# Side-chain swaps in a minibinder for a UVR domain-containing protein

The target was a UVR domain-containing protein from Candidatus Cloacimonadota, possibly a single domain of it.

Target sequence: MNYILTLLEYPELNIPYPNLESNLSSPEKAYSQFSSPQEICEQQLKVQDGFLAVPMTDLQTIKEVKEELIQVINELAELEENCDYARADELRDIYEKLSKYLRDVYHKDYKIRHFTCEESKIKRRVVRAVNRALEEIEIIEPDLAKELRKSIEFGKTICYHQRRKIEVFGYWK

Starting binder: SEEYEEALRAMFARLLRLAELKEQGKIKNFPFTRKEIISAYLSRFGGKMSAEEFYEELRKRMEAAQ

Here is the predicted structure of the unmutated complex.
Amino acid sequence: MNYILTLLEYPELNIPYPNLESNLSSPEKAYSQFSSPQEICEQQLKVQDGFLAVPMTDLQTIKEVKEELIQVINELAELEENCDYARADELRDIYEKLSKYLRDVYHKDYKIRHFTCEESKIKRRVVRAVNRALEEIEIIEPDLAKELRKSIEFGKTICYHQRRKIEVFGYWK
Amino acid sequence: SEEYEEALRAMFARLLRLAELKEQGKIKNFPFTRKEIISAYLSRFGGKMSAEEFYEELRKRMEAAQ
């Protein structure tokens, strides 16, 4: 059970509980119906108006978009260095789409008013599994468990926060 | 953001040290294996390294965390 490791893979991301559970239980359920990160972004942009209408992409898709964005940034730098501005303009459009997708995903405020019965069961399973792992870590290294507990927020979604709240008292209040 | 990335790498190094102690029999109840921790680290950071370079990087961070 590796929910904590998954949270560390995607710091600062608000993850719906079903997305976290499905990522670990069914790797072949990835959105294979999309052929490219650009196509994925176009699909997500069309239905951006809240989680309830659109499955937020699985965590693998977010990872693939991040990797593609890094490649696009590197290629743009090369094209501009070589003065290939026509090619650079084509790639810049892709950059804007990928960048907007990631901004929207990382700034997504899930306005979940009610969980379905199934969503509540999923949340309960995830919260229980994370707490069990933290209890095991606490026996061995209490300071690590304390740090993880402070960094993991259990809300309507789950999030691992990287920021150091202790150094700036009240910054997080 | 480079500061936050380094802190995350240090967290993985701490977890990997604990998994190593579990394999040595020095602790009993650690919920993650070395393989799982390495897989998560590779997933987060490993896109531009060879597997050998990546294992060496993690090993160095494990030693530095001590």
């Amino acid at each position: 059970m590796n929910y904590i490791l998954t949270l560390l893979e995607y710091p600062e991301l608000n993850i719906p509980y079903p997305n976290l559970e499905s990522n670990l239980s069914s790797p072949e359920k990835a959105y294979s119906q999309f052929s490219s990160p650009q196509e994925i972004c176009e699909q997500q942009l069309k239905v951006q108006d809240g989680f309830l209408a659109v499955p937020m992409t699985d965590l693998q898709t977010i990872k693939e978009v991040k990797e593609e964005l890094i490649q696009v940034i590197n290629e743009l730098a090369e094209l501009e260095e070589n003065c290939d501005y026509a090619r650079a303009d084509e790639l810049r459009d892709i950059y804007e789409k990928l960048s907007k997708y990631l901004r929207d995903v990382y700034h997504k405020d899930y306005k979940i008013r009610h969980f379905t019965c199934e969503e509540s069961k999923i949340k309960r399973r995830v919260v229980r599994a994370v707490n069990r792992a933290l209890e095991e870590i606490e026996i061995i290294e209490p300071d690590l468990a304390k740090e993880l507990r402070k960094s993991i927020e259990f809300g309507k979604t789950i999030c691992y926060h990287q920021r150091r709240k202790i150094e700036v008292f009240g910054y997080w209040k | 953001s480079e500061e936050y990335e380094e802190a995350l790498r240090a967290m993985f190094a701490r977890l990997l040290r604990l998994a190593e102690l579990k394999e040595q029999g020095k602790i009993k109840n650690f919920p993650f294996t070395r393989k799982e921790i390495i897989s998560a680290y590779l997933s987060r950071f490993g896109g531009k390294m060879s597997a050998e370079e990546f294992y060496e990087e993690l090993r160095k961070r494990m030693e530095a965390a001590q």

All structures and binding effects described here were predicted by computation, not measured.

## Step 1: N29Y

The binder swap N29Y was predicted to be neutral and was not kept. Asparagine in this loop only grazed target E136 and I140, and the larger tyrosine did no more.

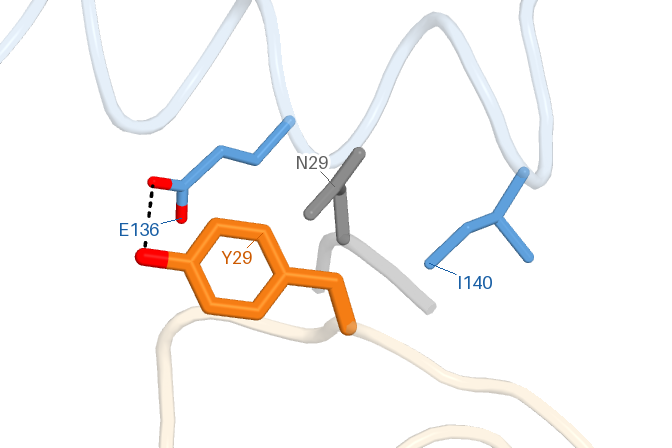
N29Y near target E136 and I140, with the old side chain gray, the new one orange and target residues blue. The close-ups each come from a single predicted structure, whose polar contacts are dashed; the text counts only contacts that most of the models share.

## Step 2: L8Q

L8Q, in the binder's first helix, came out ahead in the prediction and became the running best. The leucine had rested against target L8 and P11. Glutamine instead lay against target Y160 and Q162 and hydrogen-bonded to Y160, while binder R44 gained a hydrogen bond to Q162. An amide probably suited this partly polar patch better than a hydrocarbon did.

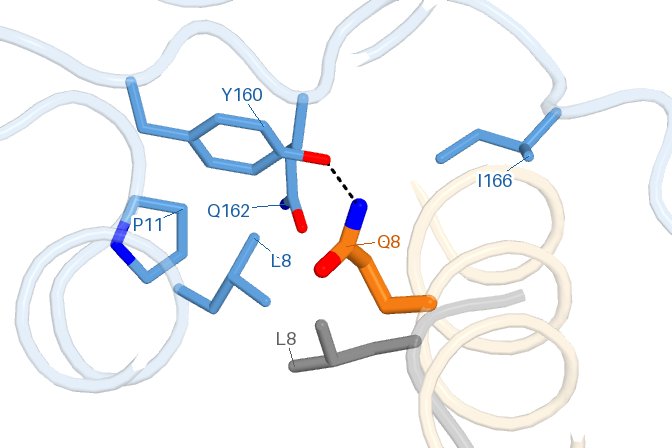
L8Q with target L8, P11, Y160 and Q162.

## Step 3: F54A

The calculation favored F54A, and it was carried forward. Neither residue at this position in the binder's third helix touched the target consistently, so the contacts did not explain the gain.

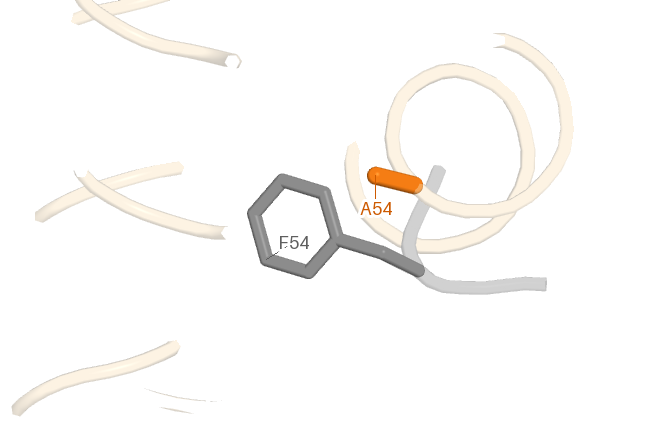
F54A, with no target residue close enough to draw.

## Step 4: M11V, A40R and R44N

Together, M11V, A40R and R44N were strongly disfavored by the calculation and were dropped. The variant could not be placed reliably on the target. In the running best, binder M11 lay against target L144 and L148. In the second helix, A40 met target L5 and E9, and R44 met E9 and P11. Shortening two long side chains and enlarging a small one could each have spoiled the fit.

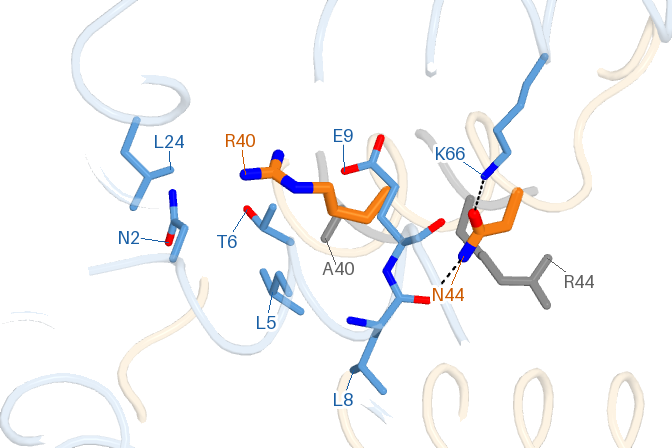
R44N and A40R near target L5, L8 and E9.

## Step 5: M11K and R14K

The pair M11K and R14K fell far behind in the prediction and was discarded. No dependable binding arrangement emerged. M11K put a charge where methionine had met target L144 and L148, a plausible cost. R14K kept the positive charge but removed the guanidinium group that had formed a salt bridge with target E141. Their effects could not be separated.

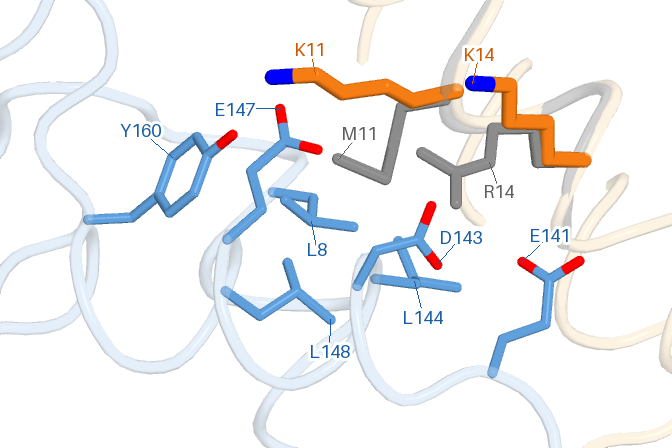
M11K and R14K, laid onto the earlier design's pose, near target E141, L144, E147 and L148.

## Step 6: Q8F, M49L and E57A

Q8F, M49L and E57A were jointly predicted to destabilize the complex greatly, and the running best stood. Phenylalanine touched target L8, P11, Y160 and Q162 but could not make glutamine's hydrogen bond to Y160. Binder positions 49 and 57 had no lasting target contact before or after. That made Q8F the likeliest cause, although step 3 had shown that such positions could matter.

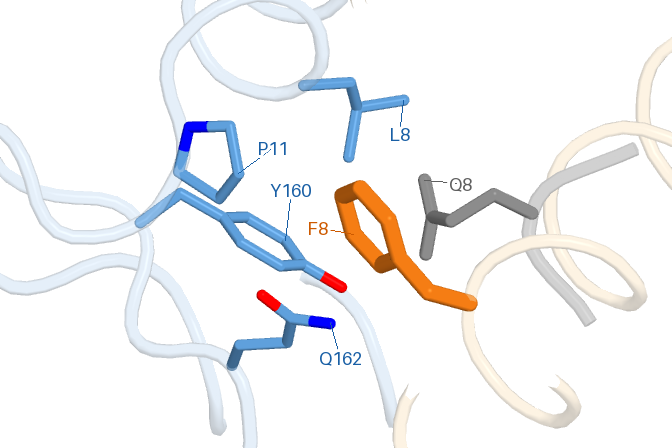
Q8F among target L8, P11, Y160 and Q162.

## Step 7: Y4M, Q8Y and F30L

The combination of Y4M, Q8Y and F30L was predicted to be highly deleterious and was set aside. Its position on the target was uncertain. The swaps removed binder rings that had lain against target Q162 and R163 (Y4) and I137 and I140 (F30), and replaced the hydrogen-bonding Q8 with a bulky ring. No single swap could be blamed.

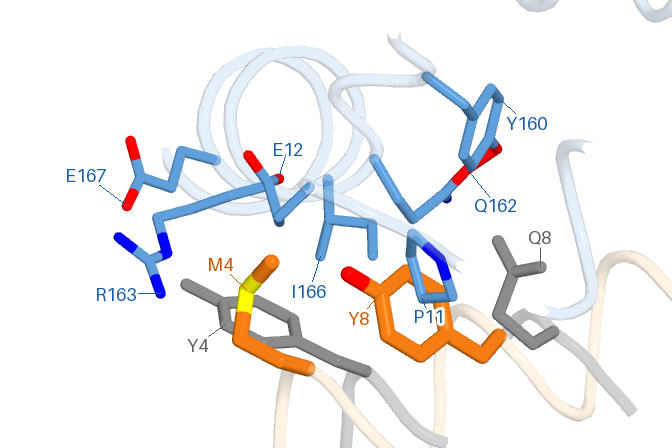
Q8Y and Y4M near target P11, Y160, Q162 and R163.

## Step 8: A40L

A40L came out far behind in the prediction and was not retained. Leucine kept alanine's contacts with target L5 and E9 and added target L8. Elsewhere, despite some new contacts, binder M11 lost target L144, F12 lost target L8, and P31 lost target A133. The extra bulk appeared to shift the binder away from its other hydrophobic partners.

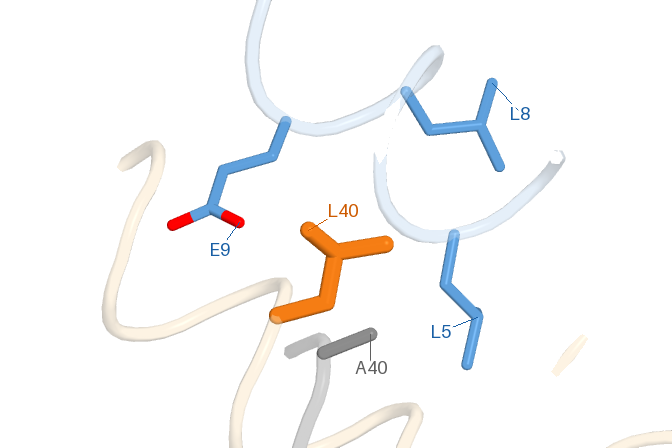
A40L against target L5, L8 and E9.

## Step 9: Y4S

Y4S left the prediction essentially unchanged and was not adopted. Tyrosine had lain against target Q162 and R163, whereas serine reached only Q162. The ring at this end of the first helix therefore seemed dispensable.

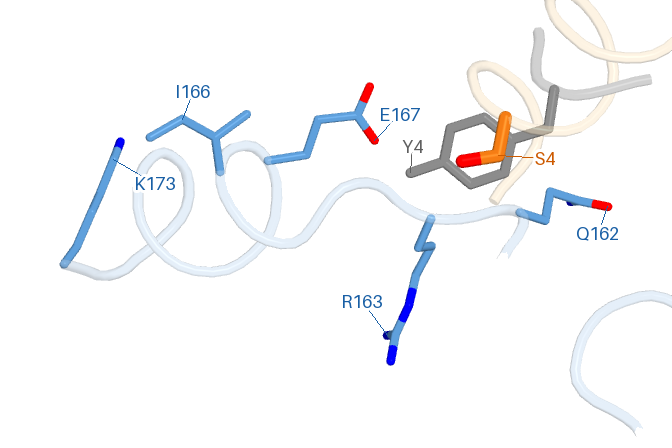
Y4S near target Q162 and R163.

## Step 10: N29K and K48R

N29K with K48R was predicted to be beneficial, and both binder loop swaps entered the running best. Lysine 29 settled against target E136, which asparagine had only brushed. Arginine 48 lightly touched target Q71 and N74, where lysine had made no consistent contact. A positive charge near E136 may have helped, but no salt bridge appeared there and neither swap was tested alone.

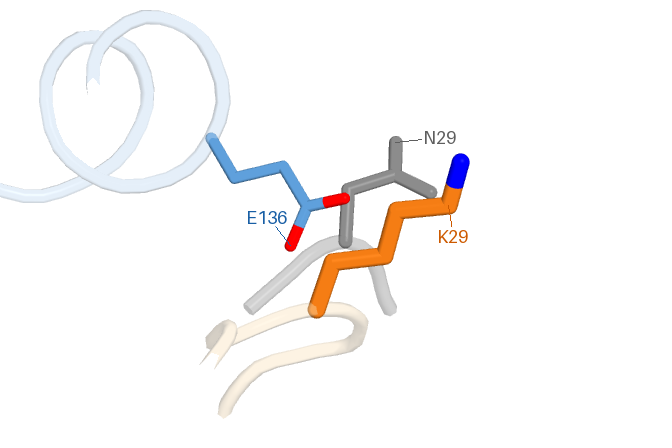
N29K beside target E136.

## Step 11: M11A and R44H

The calculation heavily disfavored M11A with R44H, so neither was kept. The variant had no well-defined placement. Binder M11 had been touching target L144, L148 and I166, and R44 had reached target E9 and P11. Alanine probably left the hydrophobic patch unfilled, and histidine lacked arginine's length and dependable charge. Either could account for the loss.

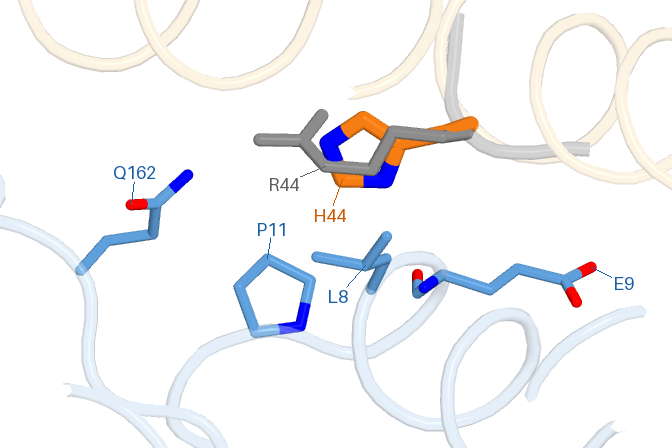
R44H near target L8, E9, P11 and Q162.

## Step 12: Y4R, E5D and L42A

Y4R, E5D and L42A together were predicted to stabilize the complex and gave a new running best. Arginine 4 kept the tyrosine's contacts with target R163 and R164 and added Q162, despite the like charge of R164 nearby. Aspartate 5 hydrogen-bonded to Q162, which glutamate had scarcely reached. Binder position 42 remained out of steady contact.

Binder E3 also came against target R164, and Q8 exchanged target Y160 for hydrogen bonds to Q162 and the backbone of target L8. This reorganized polar network may explain the gain, though no one swap could be credited.

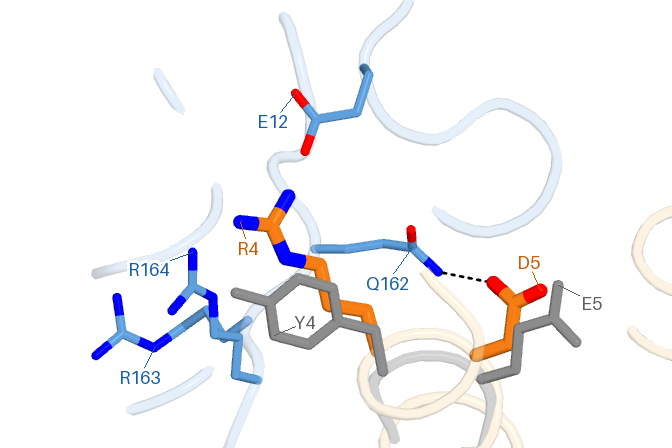
Y4R and E5D with target Q162, R163 and R164.

## Step 13: R4Y, Q8F and K29N

R4Y, Q8F and K29N put the design far behind in the prediction and were rejected. Two restored starting residues, with little change in contacts: Y4 touched the same target residues as R4, and N29, like K29 by then, only skimmed target E136 and I140. Phenylalanine 8 lay against target L8, Y160 and Q162 but gave up both of glutamine's hydrogen bonds. As in step 6, that loss was the leading suspect but was not isolated.

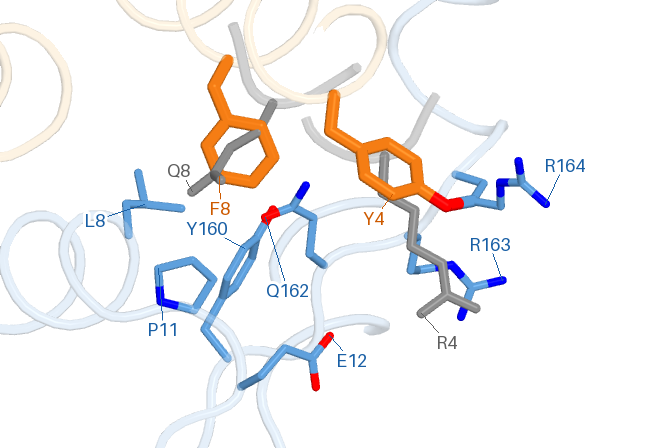
R4Y and Q8F near target L8, Y160, Q162, R163 and R164.

## Step 14: R44V

R44V alone was predicted to be severely deleterious and was dropped. Valine still touched target E9 but no longer reached P11, and binder E3 and R4 lost contact with target R164 and Q162, respectively. A long, positive side chain beside the acidic E9 seemed important, consistent with the combinations containing R44N and R44H.

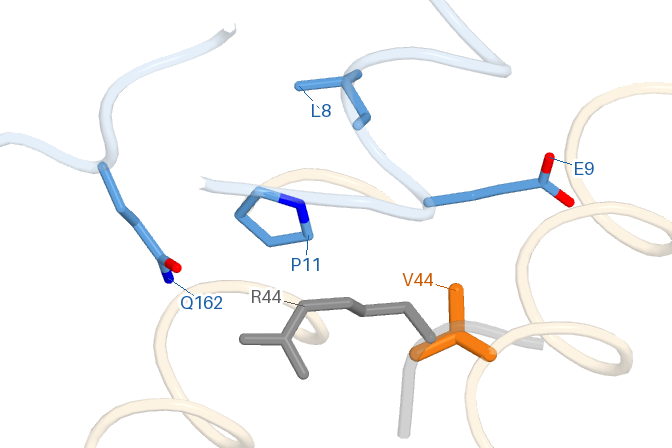
R44V near target E9 and P11.

## Step 15: F12N

The prediction for F12N was a large destabilization, leaving the running best in place. The binder's phenylalanine had leaned on target L8, which the smaller, polar asparagine hardly reached. New polar contacts elsewhere, including a salt bridge from binder R14 to target E147, apparently could not replace this hydrophobic contact.

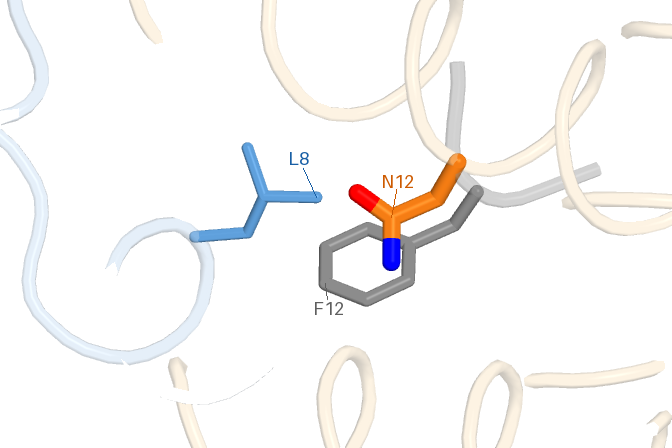
F12N beside target L8.

## Step 16: F12Y

F12Y was neither favored nor disfavored by the calculation, and phenylalanine stayed. Tyrosine preserved the contact with target L8, and binder E36 gained a hydrogen bond to target N2. Together with step 15, this suggested that the ring mattered and an added hydroxyl was tolerated.

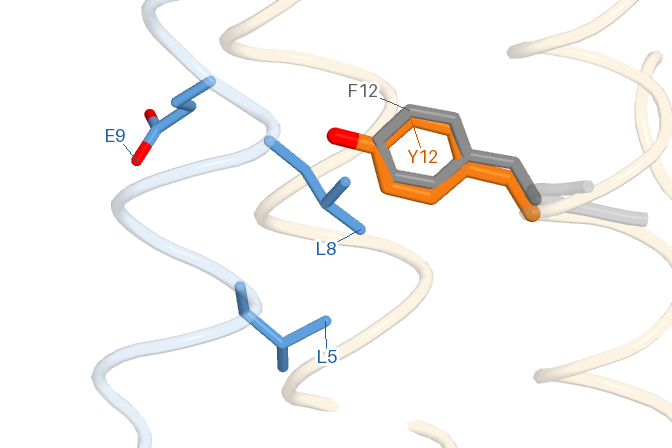
F12Y near target L5, L8 and E9.

## Step 17: R14L

R14L came out behind in the prediction and was not carried forward. Leucine kept arginine's contact with target W172 and added L144, but forfeited the salt bridge to target E141. The added hydrophobic contact seemed to be worth less than the charge pair.

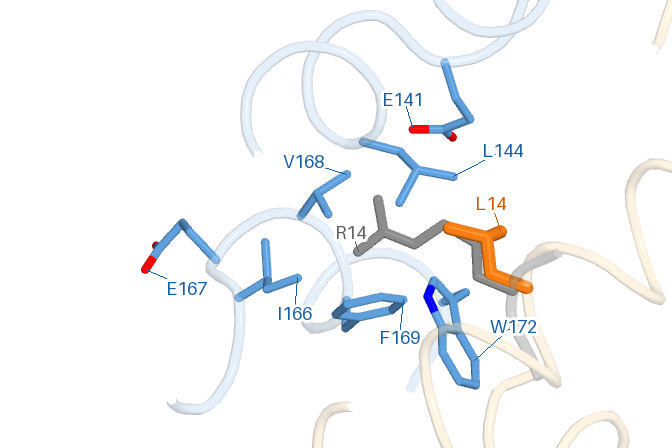
R14L with target E141, L144 and W172.

## The final design

The best design overall was that of step 12, carrying Y4R, E5D, L8Q, N29K, L42A, K48R and F54A. It came out far ahead of the start in the prediction, with a confidently modelled interface in which binder R48 formed a salt bridge with target E68.

Final binder: SEERDEAQRAMFARLLRLAELKEQGKIKKFPFTRKEIISAYASRFGGRMSAEEAYEELRKRMEAAQ

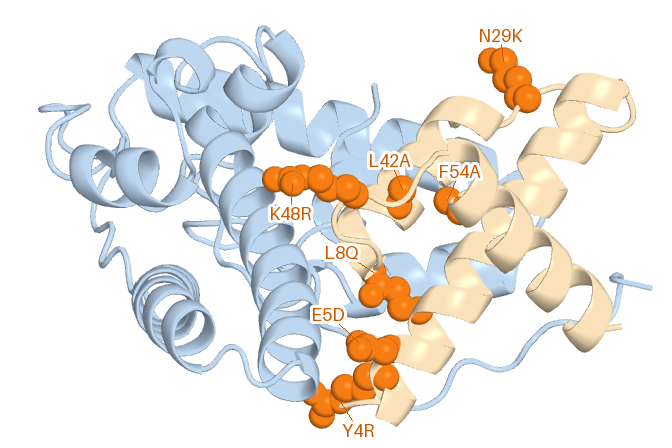
The final complex, with the target pale blue, the binder pale orange and side chains that differ from the start as orange spheres.

## What the predictions favor on this target

The predictions favored a hydrophobic center flanked by polar contacts. Binder position 12 needed an aromatic ring against target L8. M11 met target L8, L144 and L148, and every variant replacing it fared much worse, though always alongside other swaps. Binder I27, F30, P31, F32 and I37 covered target I4, L5, A133, I137 and I140, but were not tested individually.

Around this center, the calculation preferred glutamine at binder position 8, hydrogen-bonding near target Q162, and arginines at 14, paired with target E141, and at 44, against target E9 and P11. Alanine suited position 40, facing target E9. Positions 4 and 29 were more tolerant, and R4, D5, K29, A42 and R48 were favored only as parts of combinations. Alanine at 54 helped without any steady target contact.

The predictions argued against added bulk at 40, a small polar residue at 12, shorter side chains at 44, loss of the charge at 14 and, less certainly, aromatic rings at 8.